The target is a DUF6711 family protein from Lactococcus lactis subsp. cremoris, and the sequence shown may be only one domain of it. The binder is a nanobody of 121 residues. The binding effects and structures described here were all computed from models; none was measured.

Target sequence: MCVYFYSIAPVIAQKTKLDIKWGPLSDSEVADILQRINQPFFVVIYPDPQIGRQRSKTFYAGDSTMPSYSWNDKFKAMKWENLSVNLIEK

Starting binder sequence: EVQLVESGGGLVQAGGFLRLSCELRGSSFSNNDVAWFRQAPGKEREFVAGMNAYGETYEFVKGRFTISRDNAKSTVYLQMSSLKPEDTAIYFCARLFGPATDRPYFIAGYWGRGTQVTVSS

Co-folded model of the target and the binder:
């Protein structure tokens, strides 16, 4: 079994970086997410392996992908697909 | 417009208990991921407990704080027991956006004004 581990760099103030991807989103869901990540800073709750539980920190958005809009047979609706964002600790 | 209103805070002795309430006003409650945060003086706001729309819970303060919801009343609760002086803080309710497909990530969106909890020794 492979174990994920962080490489501890000599820089003590190393910032957390997150790579987030969403599944199929409705029109309102994608709009809400984009409005939040277009803010300068925002709070994200995520599982932190360094403490072994969910925690929060303040982040800003780096690179993002433009989601595509297509019919989703599971939901019987048009959905926004493949939204992803790199987040960097403030 | 979405509005979150916290209540139930107050002064309590160590070892005591409180139940905080957060009423979500505005859009439909049953489709919302929700969380409690707290902020002690001079500290950053920290995650306490969360619950997704399906009822799954995520806890930072395990064993002492329990999050629950009543969709009929559009209300989320934080049952706090075995309170300690270090639990003293302003407690905030938040509506979350998420989760991401491959990880349980949530973005906090709408915040309440908070309710003060003070635990005396």
């Amino acid at each position: 079994m492979c174990v994920y581990f962080y490489s501890i760099a000599p820089v003590i103030a190393q910032k957390t970086k997150l790579d987030i991807k969403w599944g199929p989103l409705s029109d309102s869901e994608v709009a809400d997410i984009l409005q939040r990540i277009n803010q300068p800073f925002f709070v994200v709750i995520y599982p932190d392996p360094q403490i072994g539980r969910q925690r929060s920190k303040t982040f800003y958005a780096g690179d993002s992908t433009m989601p595509s809009y297509s019919w989703n047979d599971k939901f019987k609706a048009m959905k926004w697909e493949n939204l992803s964002v790199n987040l960097i600790e403030k | 417009e979405v509005q979150l209103v916290e209540s139930g805070g107050g002064l309590v002795q160590a070892g005591g208990f409180l139940r905080l309430s957060c009423e979500l006003r505005g859009s439909s409650f049953s489709n919302n991921d929700v969380a409690w945060f707290r902020q002690a003086p001079g500290k950053e706001r920290e995650f306490v407990a969360g619950m997704n729309a399906y009822g799954e819970t995520y806890e930072f303060v395990k064993g002492r704080f329990t999050i629950s919801r009543d969709n009929a009343k559009s209300t989320v609760y934080l049952q706090m027991s075995s309170l300690k002086p270090e639990d003293t803080a302003i407690y905030f309710c938040a509506r979350l956006f998420g989760p991401a497909t491959d990880r349980p990530y949530f973005i906090a969106g709408y915040w309440g004004r908070g309710t003060q909890v003070t635990v005396s020794s």

Numbering is sequential along each chain, not an antibody scheme.

The site on the target combined strands, a helix and a short loop. The strand residues included L18 to K21, F42 to P47 and R53 to S56. One helix offered D32, I33 and R36, and W22 sat in a loop. The surface was therefore mixed: greasy patches around I20, V43 and I45, with charges nearby at D19, D32, R36, R53 and R55.

In the starting model, the binder used its long CDR3 for most of the contact. Framework residues F37, F47, F60 and W111 added more, as did Y58 in CDR2. F106 and A108 in CDR3 also paired backbone to backbone with the target's I45 and V43, like neighboring strands.

Each step below made one mutation in the working design, which changed only when a step was predicted to improve on it.

## Step 1: G to A at position 109

G109 lay near the end of CDR3, where it made only slight contact with the target's R36. Binding to the target after G to A at position 109 was predicted, tentatively, to be unchanged. A109 rested more firmly against R36, but a single methyl group probably added too little surface to matter. The working design kept G109.

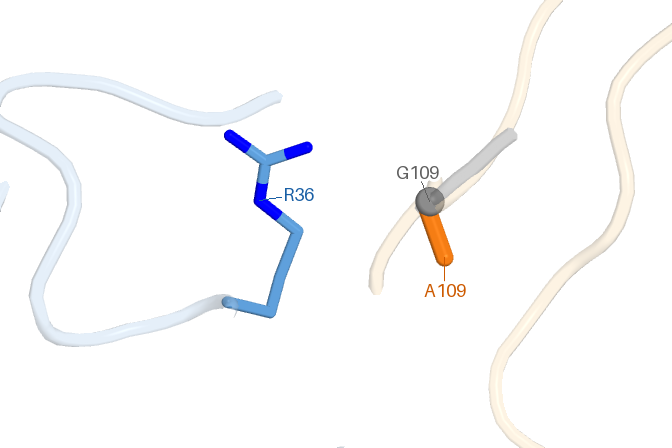
The G to A mutation at position 109, with the old side chain in gray, the new one in orange and the target's R36 in blue. Dashes in these pictures mark polar contacts in a single prediction; some don't hold up in repeat predictions, and the text doesn't count them.

## Step 2: F to K at position 97

F97, in CDR3, sat against D32, I33 and R36 on the target's helix. The binder bearing K97 was predicted to engage the target far less tightly than the working design did. The model gave no reliable placement for the new side chain against the target. The likely loss was the aromatic surface, which a flexible, charged lysine does not replace. F97 stayed.

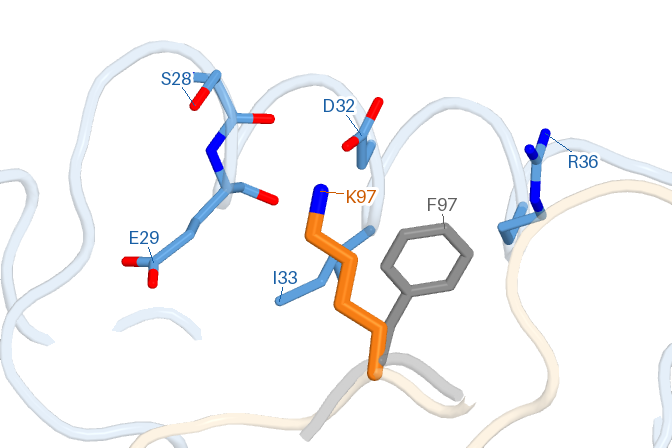
The F to K mutation at position 97, laid onto the earlier design's pose, near the target's S28, E29, D32, I33 and R36.

## Step 3: Y to R at position 105

Y105, in CDR3, touched L18, I20, Y46 and P47 on the target's strands. Taken on its own, Y to R at position 105 was predicted to disfavor binding. R105 instead met I45, with a backbone-to-backbone hydrogen bond, while F106 lost its contact with I45 and T101 lost its backbone pairing with K21. Arginine probably made a poor substitute for the tyrosine's broad contact with the strands. Y105 was retained.

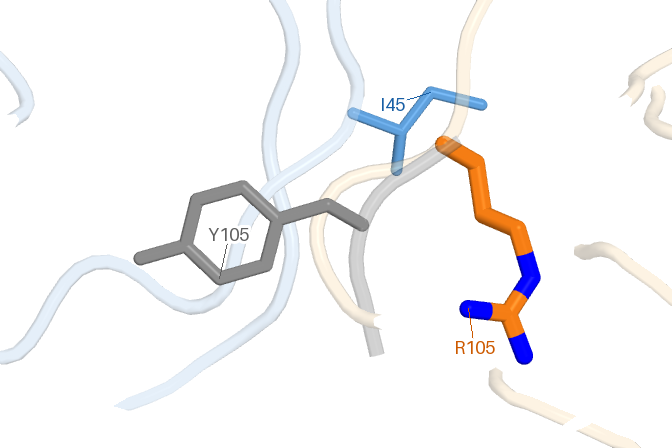
The Y to R mutation at position 105, with the old binder laid onto the new pose, beside the target's I45.

## Step 4: A to G at position 100

A100, in CDR3, lightly brushed I20, K21 and W22. For the A to G variant at position 100, the predicted affinity held steady. G100 made no lasting contact with the target. The methyl group removed was small and its contact slight, so there was probably little to lose. The working design kept A100.

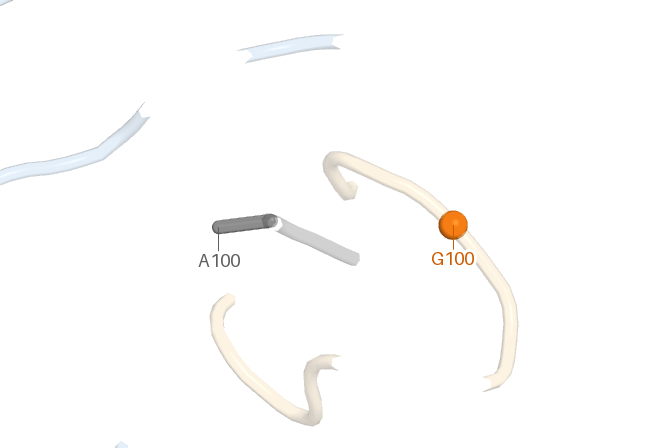
The A to G mutation at position 100, with the old binder laid onto the new pose and no target residue close enough to be drawn.

## Step 5: F to W at position 106

F106, in CDR3, paired with I45 backbone to backbone and laid its ring against the same residue. When F to W was introduced at position 106, the complex with the target was predicted to be tighter. W106 kept both interactions with I45, although T101 lost its backbone pairing with K21. Tryptophan's larger aromatic surface probably suited this greasy spot better. W106 was carried forward into the working design.

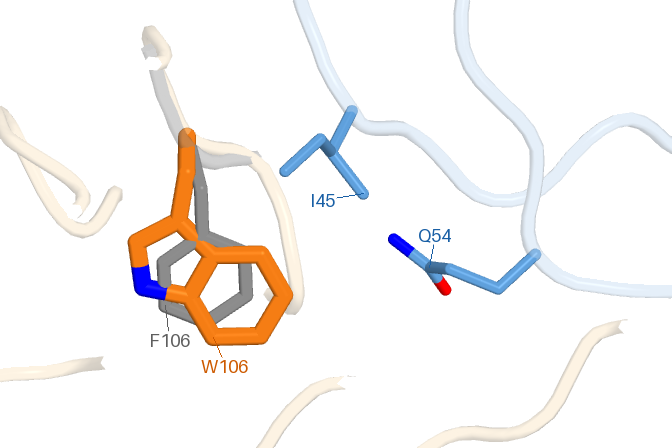
The F to W mutation at position 106, beside the target's I45 and Q54.

## Step 6: F to W at position 97

In the updated working design, F97 touched D32 and R36. Binding to the target after F to W at position 97 was predicted, tentatively, to be greatly reduced. W97 still met both residues and even gained a hydrogen bond to D32, so the contacts do not explain the loss. One inference is that the bulkier ring system was too large for the space phenylalanine filled. F97 stayed.

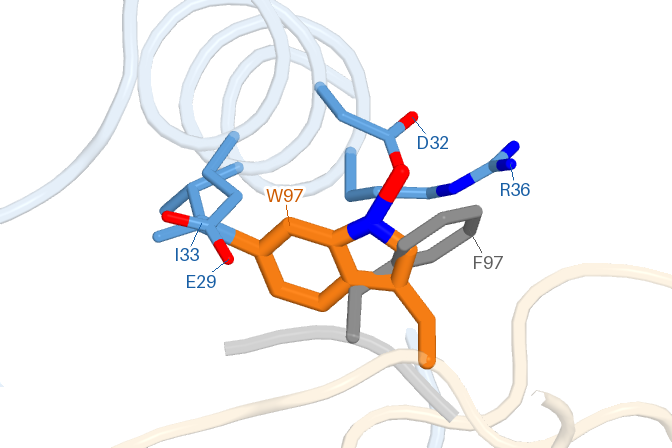
The F to W mutation at position 97, near the target's E29, D32, I33 and R36.

## Step 7: R to E at position 103

R103, in CDR3, had no lasting contact with the target. The binder bearing E103 was predicted to engage the target as tightly as the working design did. E103 made no lasting contact either, though Y110 elsewhere in the binder gained a hydrogen bond to D32. With no close partner on the target, even a reversed charge probably had little to act on. R103 was kept.

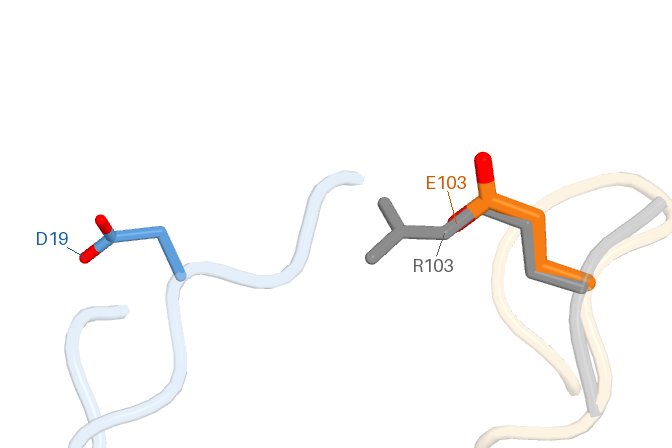
The R to E mutation at position 103, with the target's D19 drawn.

## Step 8: A to V at position 108

A108, in CDR3, paired with V43 backbone to backbone and touched it with its small side chain. Taken on its own, A to V at position 108 was predicted to favor binding. V108 kept that pairing and reached I45 as well as V43, while F97 regained contact with I33. The likely reason is the extra greasy surface set against two greasy target residues. V108 joined W106 in the working design.

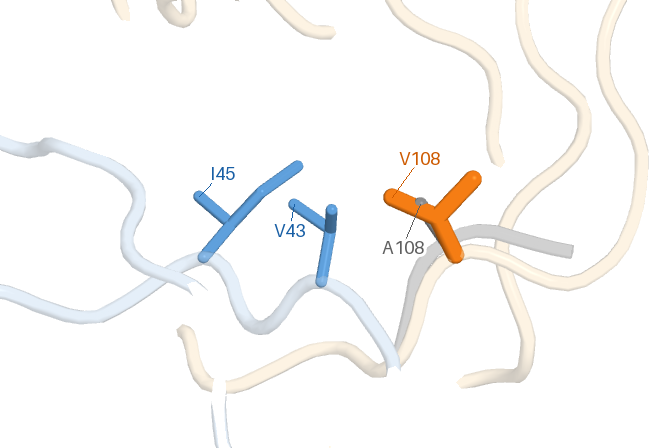
The A to V mutation at position 108, against the target's V43 and I45.

## Step 9: W to M at position 106

W106 paired with I45 through its backbone and covered it with its side chain. For the W to M variant at position 106, the predicted affinity declined sharply. M106 kept the backbone pairing but lost the side-chain contact with I45. Nearby, P104 lost its backbone hydrogen bond to Q54 and its contact with that residue, while Y105 gained contact with D19. Methionine is greasy but not aromatic, and it probably covered this spot poorly. W106 stayed.

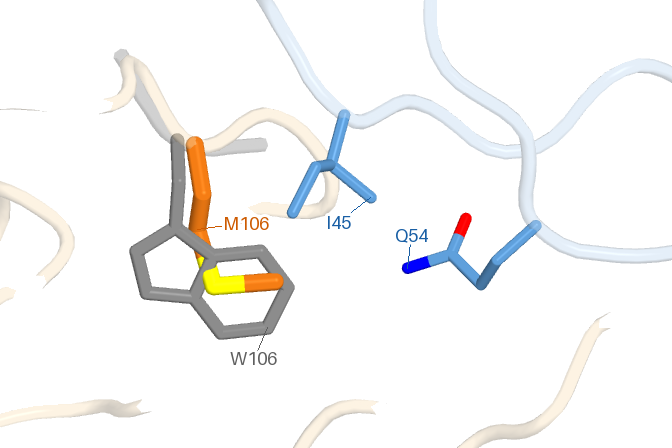
The W to M mutation at position 106, beside the target's I45 and Q54.

## Step 10: A to V at position 100

A100 now rested against W22. When A to V was introduced at position 100, the complex with the target was predicted to be no different. V100 held no lasting contact with the target, and P104 lost its contact with Q54. The added bulk found no greasy partner, which probably explains why it brought no predicted gain. A100 was kept.

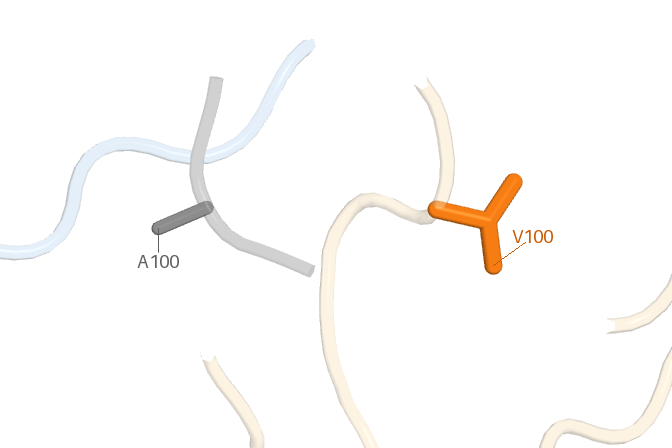
The A to V mutation at position 100, with the old binder laid onto the new pose and no target residue close enough to be drawn.

## Step 11: G to Y at position 98

G98, in CDR3, made a backbone hydrogen bond to W22. Binding to the target after G to Y at position 98 was predicted, tentatively, to be unchanged. Y98 kept that bond, and its new side chain lay against E29. A tyrosine ring beside a charged residue probably gained little. The working design kept G98.

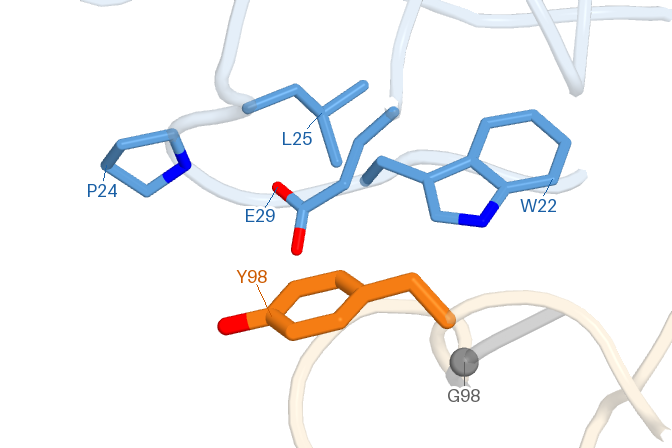
The G to Y mutation at position 98, near the target's W22, P24, L25 and E29.

## Step 12: Y to F at position 105

Y105 still touched L18, I20, Y46 and P47. This mutation removed only its hydroxyl group. The binder bearing F105 was predicted to engage the target less tightly than the working design did. F105 touched the same four residues, so the contacts do not account for the drop. The loss of a polar group is the only chemical change, and probably the cause. Y105 was retained.

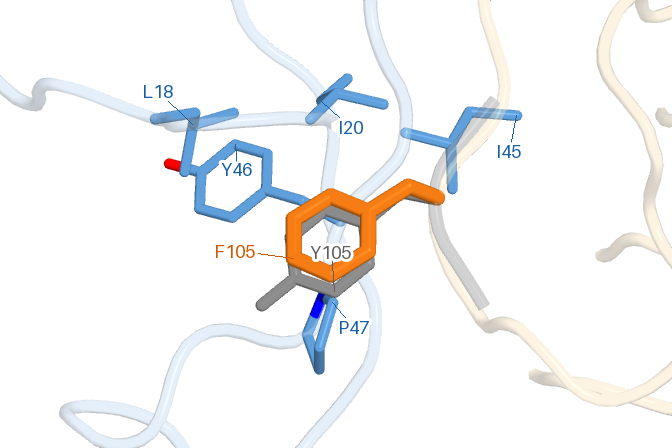
The Y to F mutation at position 105, among the target's L18, I20, I45, Y46 and P47.

## Step 13: F to P at position 97

F97 lay against D32, I33 and R36. Taken on its own, F to P at position 97 was predicted to disfavor binding strongly. P97 touched only R36, although F60 gained contact with R55 elsewhere. Proline is smaller and has no aromatic ring, so it probably left much of the helix surface uncovered. F97 stayed.

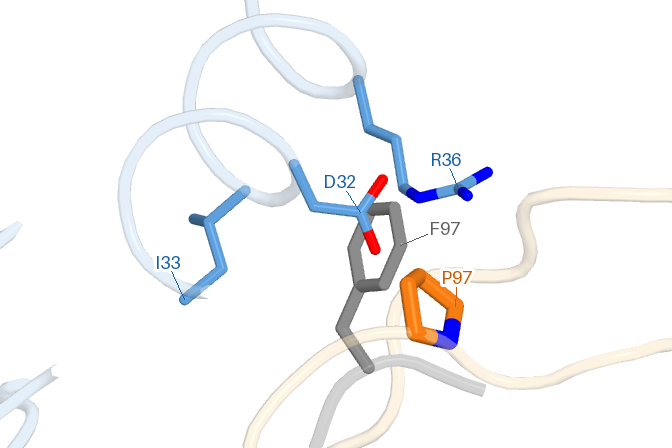
The F to P mutation at position 97, near the target's D32, I33 and R36.

## Step 14: T to I at position 101

T101, in CDR3, made slight contact with K21 and W22. For the T to I variant at position 101, the predicted affinity held steady. I101 touched K21, W22 and G23 and paired backbone to backbone with K21. These added contacts came without any predicted benefit, and the model does not show why. T101 was kept.

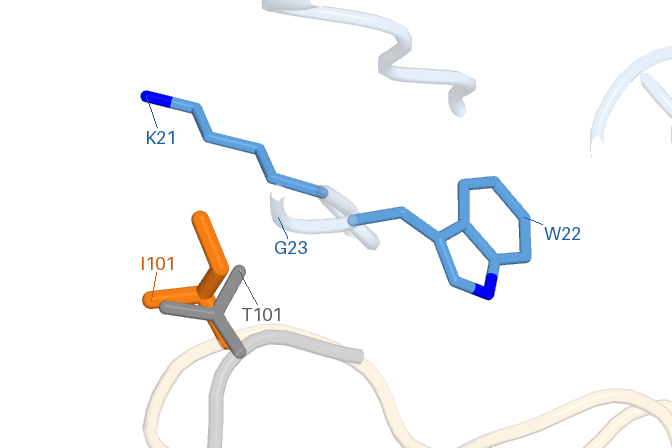
The T to I mutation at position 101, beside the target's K21, W22 and G23.

## Step 15: E to I at position 59

E59, in CDR2, grazed R53 on the target. When E to I was introduced at position 59, the complex with the target was predicted to be no different. I59 had no lasting contact with the target. Although glutamate and R53 carry opposite charges, their contact was probably too slight to count for much. The working design kept E59.

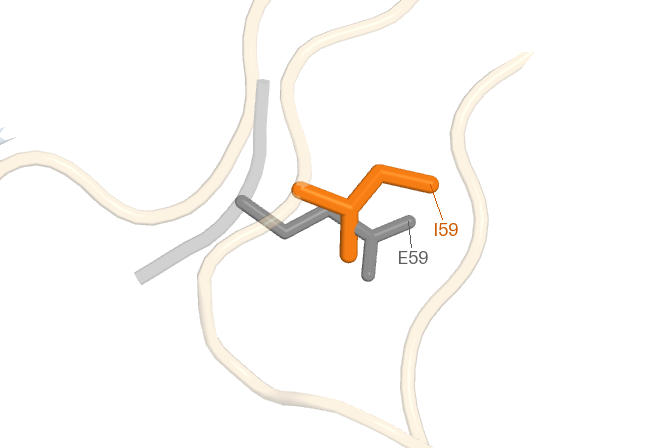
The E to I mutation at position 59, with no target residue close enough to be drawn.

## Step 16: F to D at position 97

F97 again covered D32, I33 and R36. Binding to the target after F to D at position 97 was predicted, tentatively, to be greatly reduced. D97 formed a salt bridge with R36 but sat close to D32, which carries the same negative charge. P99 gained contacts with W22 and L25. The salt bridge probably could not offset the lost aromatic surface and the repulsion from D32. F97 stayed.

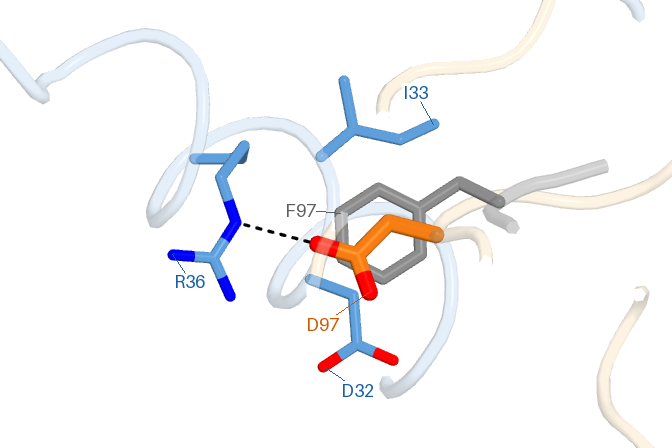
The F to D mutation at position 97, near the target's D32, I33 and R36.

## Step 17: V to I at position 108

V108 paired with V43 through its backbone and touched V43 and I45. The binder bearing I108 was predicted to engage the target less tightly than the working design did. I108 kept all of these interactions and added a backbone hydrogen bond to R36, so the contacts do not explain the decline. The extra carbon was perhaps more than the space allowed. V108 was retained.

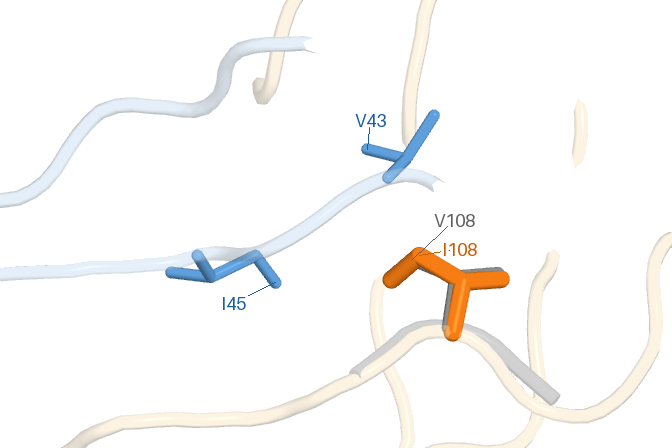
The V to I mutation at position 108, against the target's V43 and I45.

## Step 18: R to K at position 103

R103 still had no lasting contact with the target. Taken on its own, R to K at position 103 was predicted to be binding-neutral. K103 made only a faint contact with D19, while T101 regained its backbone pairing with K21. The positive charge was preserved, and the side chain probably remained too loosely placed to contribute. R103 was kept.

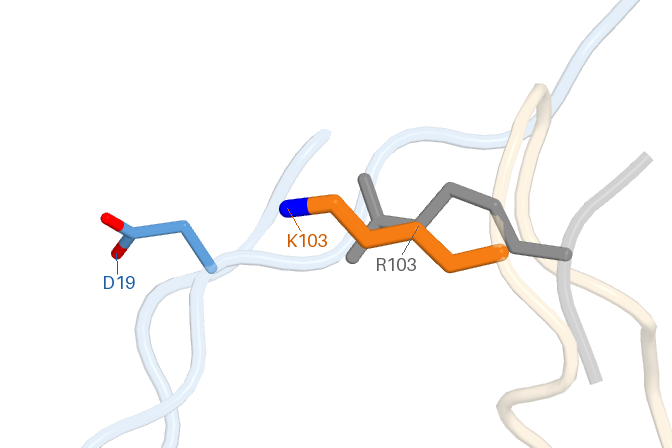
The R to K mutation at position 103, with the target's D19 drawn.

## Step 19: Y to R at position 105

This mutation had been tried in step 3, before W106 and V108 were present. Y105 still touched L18, I20, Y46 and P47. For the Y to R variant at position 105, the predicted affinity improved. R105 now formed a salt bridge with D19, and its side chain also made a hydrogen bond to that residue's backbone. It kept contact with I20, which I107 also reached. The opposite charge of D19 probably repaid the lost contacts. W106, V108 or both may have made the difference from step 3, but no variant separated them. R105 was carried forward.

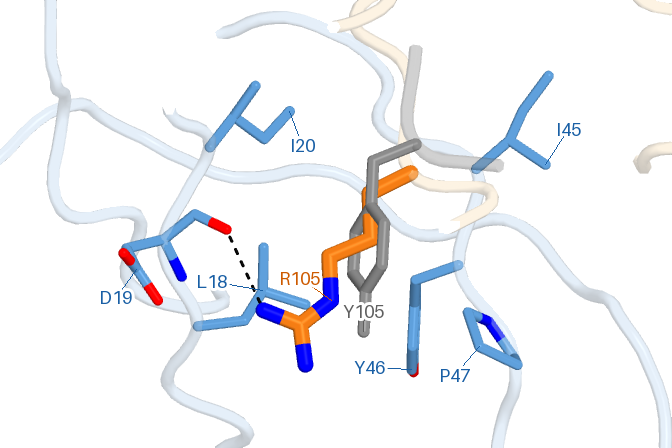
The Y to R mutation at position 105, among the target's L18, D19, I20, I45, Y46 and P47.

## The final design

The best design overall carried R105, W106 and V108, and was predicted to bind far more tightly than the starting binder.

Final binder sequence: EVQLVESGGGLVQAGGFLRLSCELRGSSFSNNDVAWFRQAPGKEREFVAGMNAYGETYEFVKGRFTISRDNAKSTVYLQMSSLKPEDTAIYFCARLFGPATDRPRWIVGYWGRGTQVTVSS

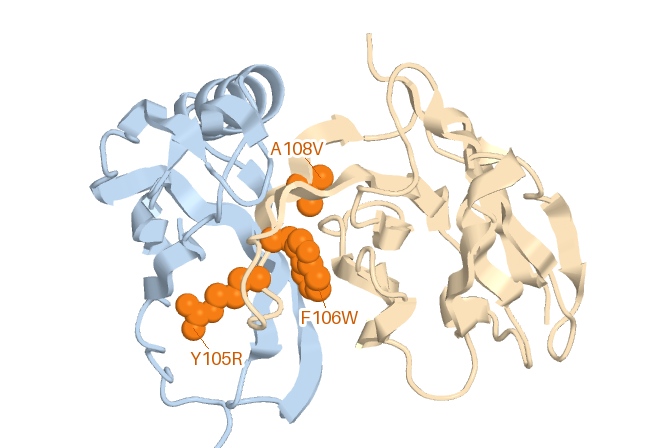
The whole final complex, with the target in pale blue, the binder in pale orange, and R105, W106 and V108 as orange spheres.

## What this target wants from a binder

The predictions favored a CDR3 that ran along the target's V43 and I45 while holding an aromatic side chain against its helix.

Position 97 was the least forgiving. Phenylalanine beside D32, I33 and R36 was predicted to outperform lysine, tryptophan, proline and aspartate, each by a large margin. The predictions favored keeping it, and neither a new hydrogen bond nor a salt bridge made up for its loss.

Position 106 was predicted to favor a large aromatic side chain over I45: tryptophan did better than phenylalanine, and methionine did much worse than tryptophan. Position 108 was predicted to favor a mid-sized greasy side chain against V43 and I45, with valine ahead of both alanine and isoleucine.

Position 105 appeared to depend on its surroundings. Phenylalanine was predicted to do worse than tyrosine, and arginine was predicted to help only in the design that already held W106 and V108, where it reached D19. The predictions favored arginine in that setting, not as a general rule.

Positions 59, 98, 100, 101, 103 and 109 tolerated the changes tried, so they offered little predicted gain but some freedom for other needs. F37, F47, Y58, F60, L96 and W111 also touched the target but were never varied, so their importance remains open.

The predictions advised against replacing F97, trimming the aromatic surface at 106, or overfilling position 108. They also cautioned against counting contacts alone: the backbone pairing between T101 and the target's K21 was lost in a step predicted to tighten the complex and regained in others predicted to change nothing.